Scientist: The surface this nanobody covers has two parts: a helix and tail bearing hydrophobic and acidic side chains, and a stretch of sheet with neighboring loops. The target is UDP-N-acetylmuramoylalanine--D-glutamate ligase from Bacillales, possibly just one domain of it.

Target sequence: MRPMVEFCVSNLSLGSETVKKILEEENEVDVLEYGCLGNCGQCFVQPYALVNGRLIVGEDAQDLLTAIRTYIEKVRAEDEAWRELGF

Starting nanobody: EVQLVESGGGLVQPGGSLRLSCAASGRTSDINHQGWYRQAPGKGRELVAGIDVASGETGYADSVKGRFTISRDNAKNTLYLQMNSLRPEDTAVYYCAFRARRLRRGRPVSTYYWGQGTLVTVSS

This is the structural model for those sequences.
């Protein structure tokens, strides 16, 4: 199962565009972009994305990318652990 | 959002029993699976027991199979772990975890919720 990372168009100029391009090039996750993700309070304050619908916020592009990668790795590990128990 | 609170941890002698509880609040309608993880000192977190909310089917790690029993009380929105025949290697912080699997933009995704943990110490 591929993780889904969603970006808000209005947030791209705060540094999330760099993160989006990196993830698209790696092609290990689904990258989607929308005009509004319902987080308007965050769109003009900090770079952010949704990972499988969960809000991930960074202080800058580097912090956001690190946080996204950390959460994706965690989700993949948990999905495998549940699969091993039969779920 | 979902909030999970574990309780029931403590000090117990080898061969003893403990029952852990996990009280859940918030939006739980999307939860498909519930389970217990543990993390021993200096080790990674491992999933030891799980239950499918809809079917009631259970699964256990080999290290606890036959000794631990996962169950739930839908009316109280509470998950339990009955731990019997406890051993020193069962010493860990135990975490309640809920797994939501749903369609987002037409694709299946997983989201995980965690409690703060409850310490279980098995020592003579």
């Amino acid at each position: 199962m591929r993780p889904m990372v969603e970006f808000c168009v209005s947030n791209l100029s705060l540094g999330s565009e760099t993160v989006k391009k990196i993830l698209e090039e790696e092609n290990e996750v689904d990258v989607l972009e929308y005009g509004c993700l319902g987080n308007c309070g965050q769109c003009f304050v900090q770079p952010y994305a949704l990972v499988n619908g969960r809000l991930i916020v960074g202080e800058d592009a580097q912090d956001l990318l690190t946080a996204i990668r950390t959460y994706i790795e965690k989700v993949r590990a948990e999905d495998e652990a549940w699969r091993e128990l039969g779920f | 959002e979902v909030q999970l609170v574990e309780s029931g941890g403590g000090l117990v002698q080898p061969g003893g029993s403990l029952r852990l509880s996990c009280a859940a609040s918030g939006r739980t309608s999307d939860i498909n699976h519930q389970g217990w993880y543990r993390q021993a000192p200096g080790k990674g977190r491992e999933l030891v027991a799980g239950i499918d909310v809809a079917s009631g089917e259970t699964g256990y790690a080999d290290s606890v199979k036959g000794r631990f029993t996962i169950s739930r009380d839908n009316a109280k929105n509470t998950l339990y772990l009955q731990m019997n025949s406890l051993r020193p290697e069962d010493t860990a912080v135990y975490y309640c975890a809920f797994r939501a699997r749903r369609l987002r933009r037409g694709r299946p995704v997983s989201t995980y919720y965690w409690g703060q943990g409850t310490l279980v110490t098995v020592s003579s």

Colleague: The structures are modeled, so every effect on binding is a prediction rather than a measurement. Numbering runs sequentially along each chain, without an antibody scheme. Mutations are always in the binder, and each variant is built on and compared with the baseline, the best design so far.

Scientist: Take G35D, R99S and R104Q. Gly35 grazes target Trp82. Arg99 rests on that ring and pairs with target Asp79, while Arg104 pairs with target Glu6 and touches Met4 and Gly53. Do these mutations make a weaker binder?

Colleague: Yes, far weaker by prediction, with no reliable pose. Removing two salt bridges and adding a charge beside Trp82 could each hurt, but their effects can't be separated.

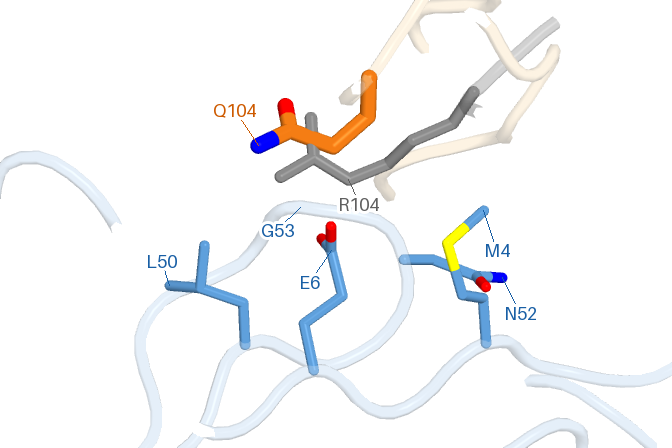
R104Q near target Met4, Glu6 and Gly53, with the old side chain gray, the new one orange and target residues blue. Here and below, any dashes link polar atoms that lie close in one sampled model; the text follows the consensus of the predictions, so the two can differ.

Scientist: R102F replaces a CDR3 arginine that has no lasting target contact. I claim the variant and the baseline bind about equally. True or false?

Colleague: False; the variant is predicted to bind better and becomes the baseline. Phe102 only brushes target Asn52, so the contacts don't explain the gain.

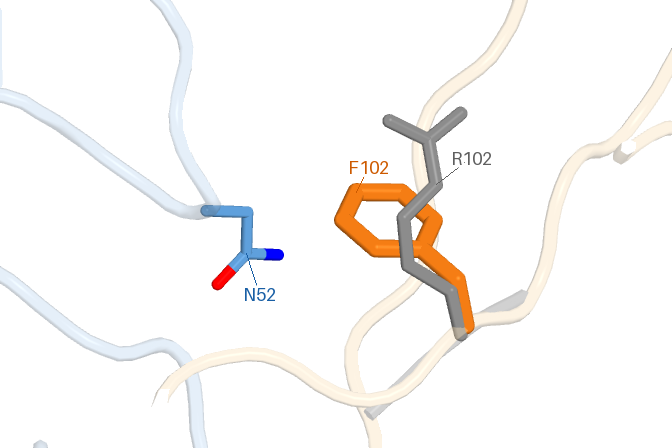
R102F beside target Asn52.

Scientist: Judge G50N with R99V. Gly50, in CDR2, lightly touches target Trp82, Leu85 and Phe87, and Arg99 meets target Asp79 and Trp82. Does binding drop?

Colleague: Yes, predicted binding drops sharply, and no dependable pose emerges. Asparagine may crowd the hydrophobic patch, and valine cannot form a salt bridge. Either could contribute.

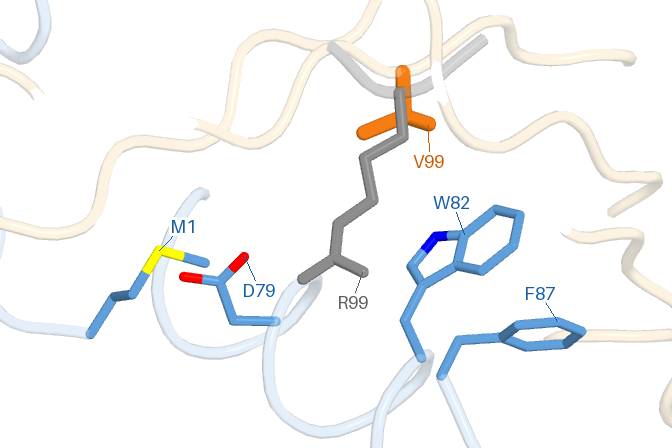
R99V, overlaid on the baseline's pose, with target Asp79 and Trp82.

Scientist: H33L changes a CDR1 histidine lying against target Trp82 and Phe87. I claim it binds better than the baseline. Agree or disagree?

Colleague: Disagree; it's modeled as about equal and isn't kept. Leucine covers the same rings. Binder Tyr112 gains packing on target Asp79, while Ser110 loses its hydrogen bond there and Arg99 lets go of Asp79 and Trp82. Those changes may offset each other.

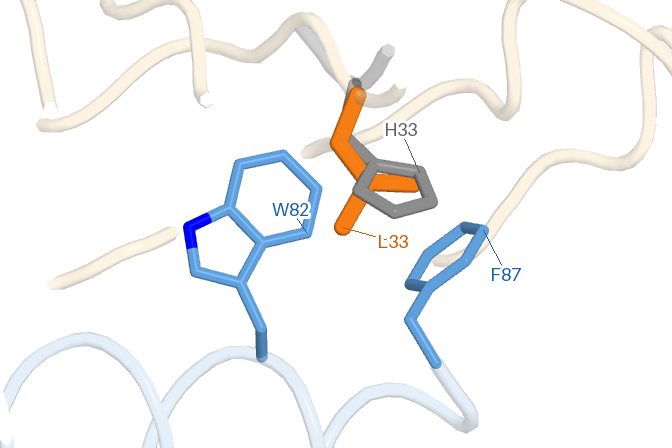
H33L against target Trp82 and Phe87.

Scientist: Consider G35R, E57D and S110H. Gly35 skims target Trp82, Glu57 in CDR2 skims target Phe87, and Ser110 in CDR3 hydrogen-bonds to target Asp79 and, through its backbone, Asn52. Is this a weaker binder?

Colleague: Yes, much weaker in the prediction, which can't place it with confidence. Bulky residues at 35 and 110 might not fit, though no mutation is isolated.

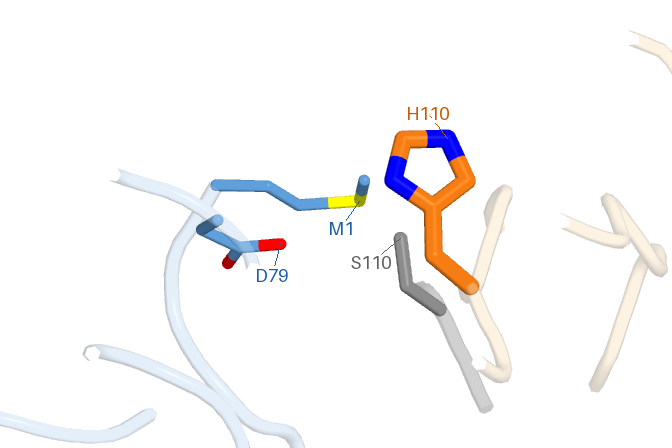
S110H near target Met1 and Asp79.

Scientist: Now G59S, T111I and Y112F. Gly59, in CDR2, just reaches target Leu85 and Phe87. In CDR3, Thr111 grazes target Asn52 and Tyr71, while Tyr112 lies on target Glu78 and Trp82 and hydrogen-bonds to Asp79. Binding stays about equal: true or false?

Colleague: False; computed binding improves, and all three join the baseline. Ser59 hydrogen-bonds to the Leu85 backbone and sits against Leu85 and Phe87. Ile111 packs against Asn52. Phe112 gives up the hydrogen bonds but contacts Glu78, Asp79 and Trp82. A closer overall fit probably helps, with the credit going to the set.

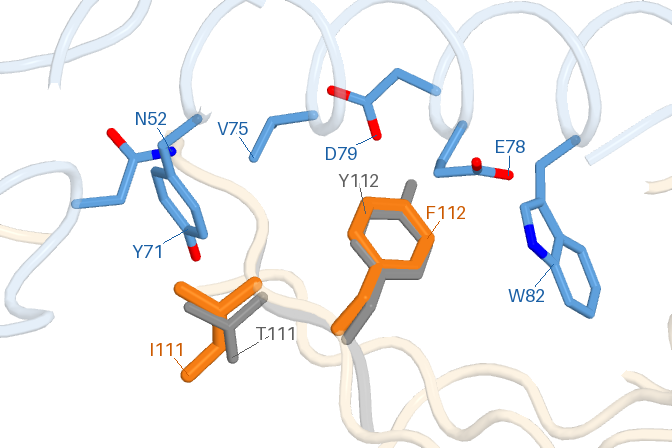
Y112F and T111I among target Asn52, Tyr71, Glu78, Asp79 and Trp82.

Scientist: Judge R107G. This CDR3 arginine leans on target Met4 and forms a salt bridge with Asp30. Does binding drop?

Colleague: Yes, it's predicted to drop. Glycine makes no stable contact, binder Arg104 loses its bridge to target Glu6, and binder Arg105 leaves Met4. Arg107 likely helps hold the loop against the sheet.

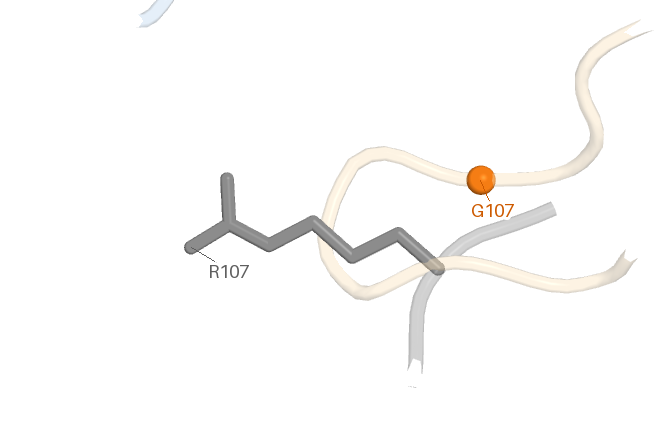
R107G, with the baseline binder overlaid on the variant's pose and no target residue near enough to draw.

Scientist: Y113E replaces a CDR3 tyrosine that brushes target Arg54. My claim is that it binds better. Agree or disagree?

Colleague: Disagree; it's expected to bind worse. Despite the opposite charges, Glu113 forms no lasting contact with Arg54, and binder Ser110 loses its hydrogen bond to target Asp79. The tyrosine may support the loop's shape.

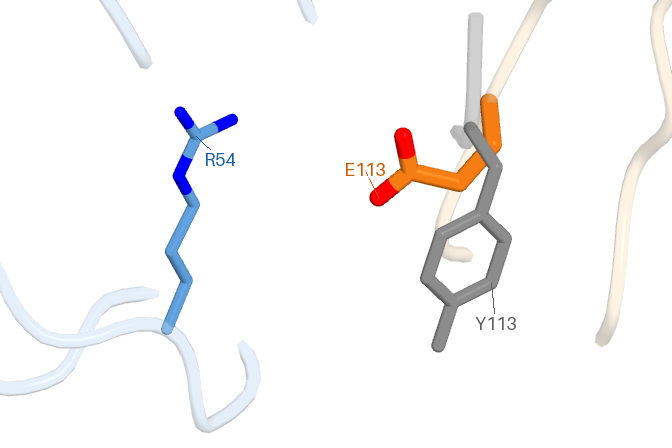
Y113E beside target Arg54.

Scientist: G35F changes only the CDR1 glycine that grazes target Trp82. Does it make a weaker binder?

Colleague: Yes, far weaker as modeled. Phe35 does pack against Trp82, but binder Tyr37 loses its hydrogen bond to that residue and Phe112 loses its packing there. Binder Pro108 also leaves target Met1, although Ile111 picks up target Arg54. The added bulk seems to displace better contacts.

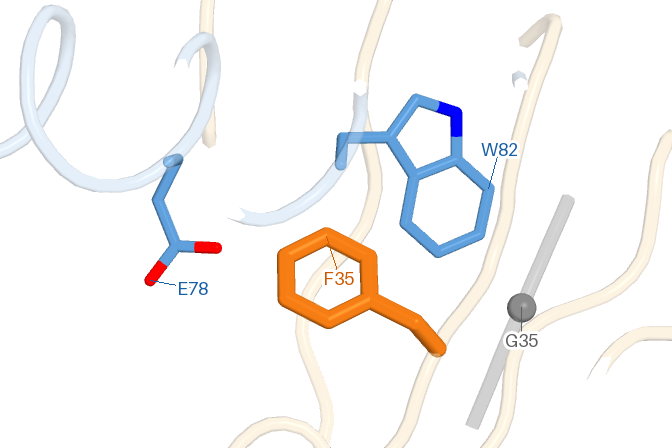
G35F near target Glu78 and Trp82.

Scientist: Combine H33L with F112Q. His33 lies against target Trp82 and Phe87, and Phe112 against target Glu78, Asp79 and Trp82. The variant and baseline bind about equally: true or false?

Colleague: False; predicted binding is better, and both mutations carry forward. Leu33 keeps both ring contacts, while Gln112 touches Glu78 and hydrogen-bonds to Trp82. Target Glu78 trades its contacts with binder Tyr37 for packing with Arg99 and a hydrogen bond from Trp114. This polar rearrangement may explain the gain. H33L alone was neutral, but on a different baseline, so F112Q can't take sole credit.

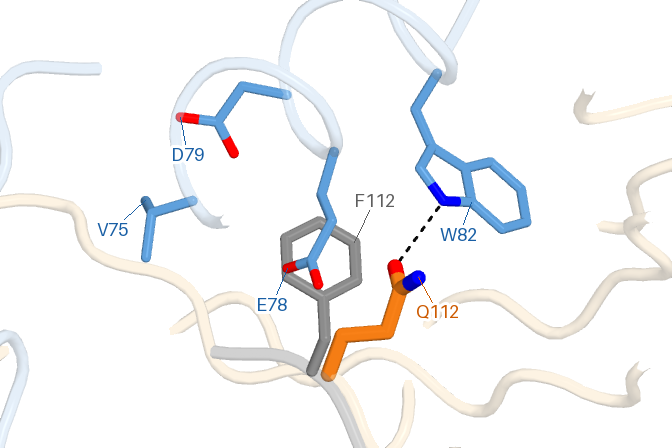
F112Q among target Val75, Glu78, Asp79 and Trp82.

Scientist: Judge G50K, S59A and R104K. Gly50 borders target Trp82, Leu85 and Phe87, Ser59 bonds to the Leu85 backbone, and Arg104 pairs with target Glu6. Does binding drop?

Colleague: Yes, steeply in the prediction, leaving no trustworthy pose. Lysine may be too large at 50, alanine lacks serine's hydroxyl, and Lys104 keeps the charge but changes its geometry. Any of these could matter.

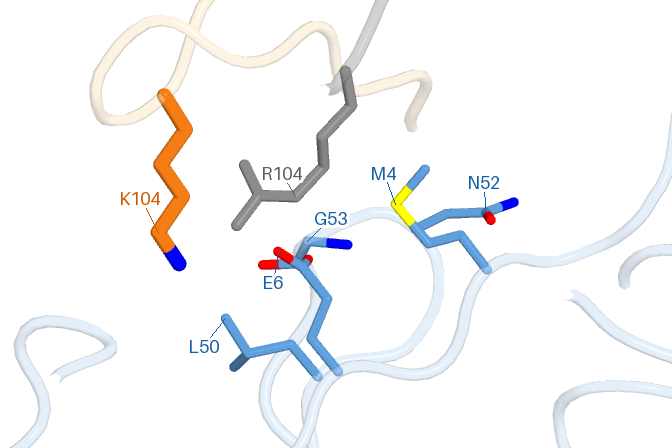
R104K, overlaid on the baseline's pose, with target Met4, Glu6 and Gly53.

Scientist: Take L33E, D52E and R101M. Leu33 covers target Trp82 and Phe87, Asp52 in CDR2 grazes Phe87, and Arg101 in CDR3 skims both rings and target Met1. I claim better binding. Agree or disagree?

Colleague: Disagree; it's computed to be about equal, so the baseline stands. Glu33 still covers both rings, Glu52 packs against Phe87 and Met101 against Met1, while binder Arg99 loses its packing on target Glu78. These positions appear tolerant, unless opposing effects cancel.

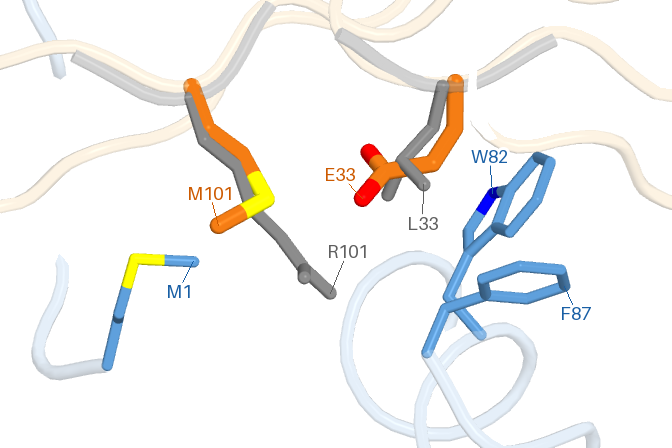
L33E and R101M near target Met1, Trp82 and Phe87.

Scientist: What about R101Y, R104L and S110E? Arg101 skims target Met1, Trp82 and Phe87, Arg104 bridges to target Glu6, and Ser110 bonds to target Asn52 and Asp79. Do they weaken binding?

Colleague: Yes, it's predicted to be weaker. Tyr101 and Glu110 both rest on Met1, but Leu104 retains only target Met4, and Glu110 brings a negative charge close to Asp79. Lost polar bonds and repulsion plausibly outweigh the new packing.

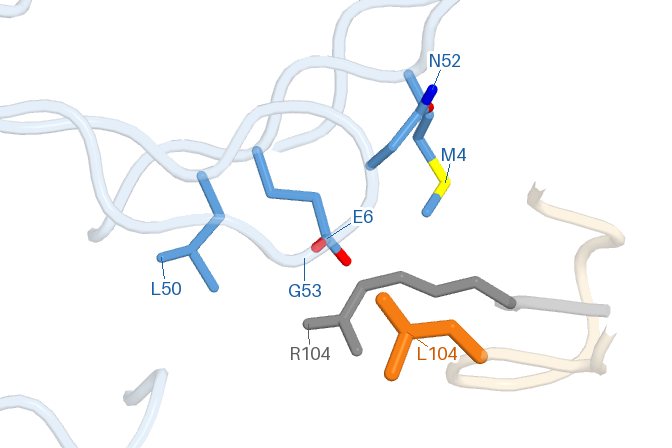
R104L near target Met4, Glu6 and Gly53.

Scientist: R104D with I111N changes the arginine paired with target Glu6 and an isoleucine that now only brushes target Asn52. Binding is about equal: true or false?

Colleague: False; modeled binding is far worse. Asp104 still touches target Met4 but faces Glu6 with a like charge, while Asn111 grazes target Asn52 and Tyr71. Binder Arg105 loses packing on the sheet, and Ser110 loses its backbone bond to Asn52. Charge reversal is a likely cause, though it isn't isolated.

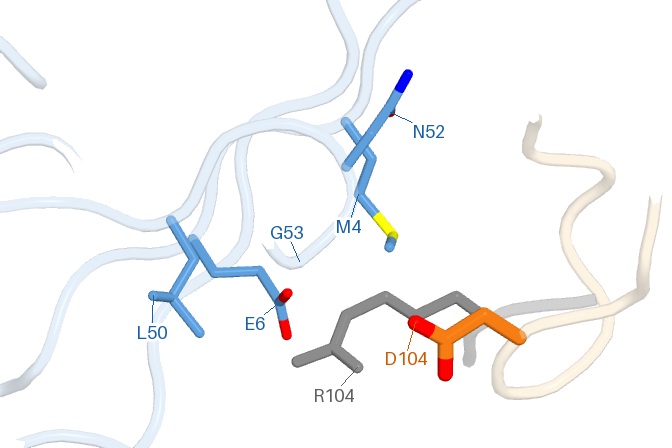
R104D near target Met4, Glu6 and Asn52.

Scientist: Judge G50D alone, at the glycine bordering target Trp82, Leu85 and Phe87. Does binding drop?

Colleague: Yes, the predicted drop is large, with no convincing pose. Variants carrying asparagine or lysine here fare similarly, which suggests a lack of room whatever the charge.

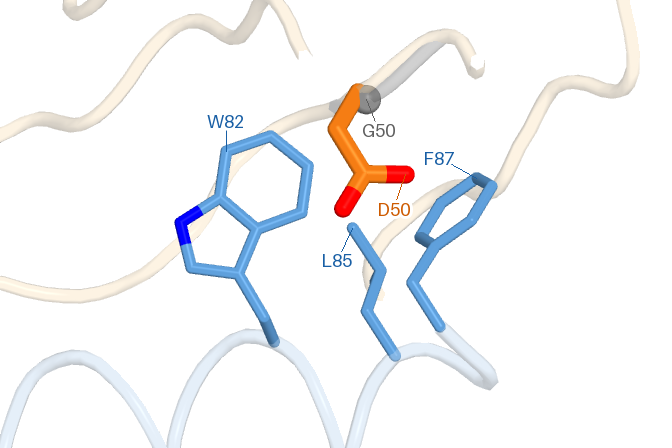
G50D, overlaid on the baseline's pose, with target Trp82, Leu85 and Phe87.

Scientist: Consider F102Q with R104Y. Phe102 brushes target Asn52, and Arg104 meets target Met4, Glu6 and Gly53. I claim this binds better. Agree or disagree?

Colleague: Disagree; it's predicted to bind worse. Gln102 has no persistent contact. Tyr104 hydrogen-bonds to Glu6 and touches Asn52 and Gly53, while binder Ser110 loses its bond to Asn52. A neutral hydrogen bond may not replace a salt bridge, and losing Phe102 could also count.

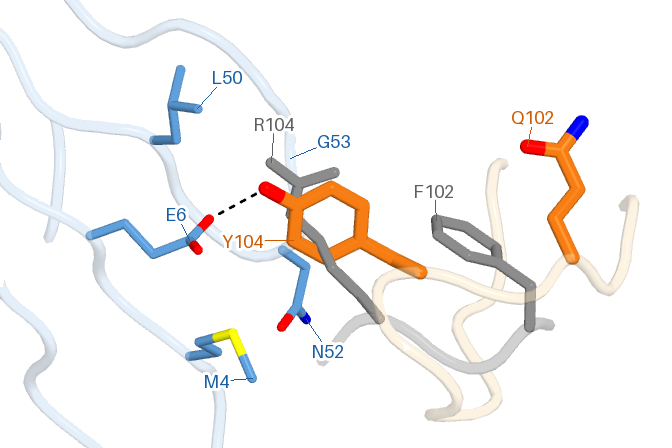
R104Y and F102Q near target Glu6, Asn52 and Gly53.

Scientist: Which design comes out best overall?

Colleague: The one carrying H33L, G59S, R102F, T111I and Y112Q. It's predicted to bind far better than the start, with moderate confidence in its interface.

Its sequence: EVQLVESGGGLVQPGGSLRLSCAASGRTSDINLQGWYRQAPGKGRELVAGIDVASGETSYADSVKGRFTISRDNAKNTLYLQMNSLRPEDTAVYYCAFRARFLRRGRPVSIQYWGQGTLVTVSS

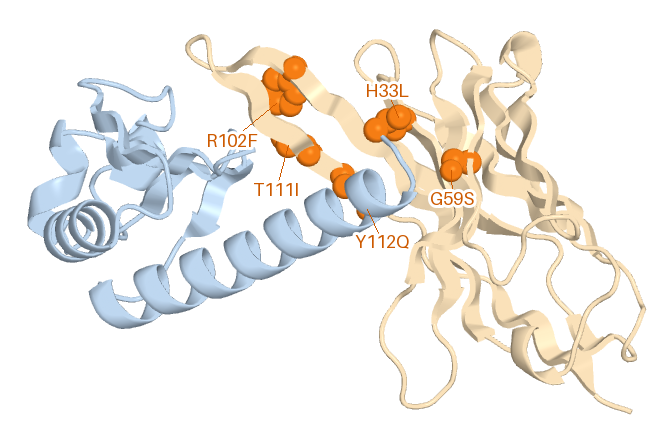
The whole complex, with the target pale blue, the binder pale orange and side chains that differ from the start as orange spheres.

Scientist: So what does this target want from a binder?

Colleague: On the sheet, the predictions favor arginines at binder positions 104, 105 and 107, pairing with target Glu6 and Asp30 while lying across Met4. Nearby, they favor a small hydrogen-bonding residue, Ser110, linking target Asn52 and Asp79.

Over target Trp82, Leu85 and Phe87, they favor packing from binder Leu47 and the fairly tolerant position 33, with hydrogen bonds from Tyr37, Ser59 and Gln112. Binder Arg99 pairs with target Glu78 and Asp79, and binder Trp114 bonds to Glu78. Phenylalanine is preferred to arginine at 102, for unclear reasons.

The predictions also favor keeping Tyr113 and the glycines at 35 and 50, where space seems tight. They argue against adding side chains at those glycines, removing the arginines that face the sheet, or placing acidic residues opposite target Glu6 and Asp79.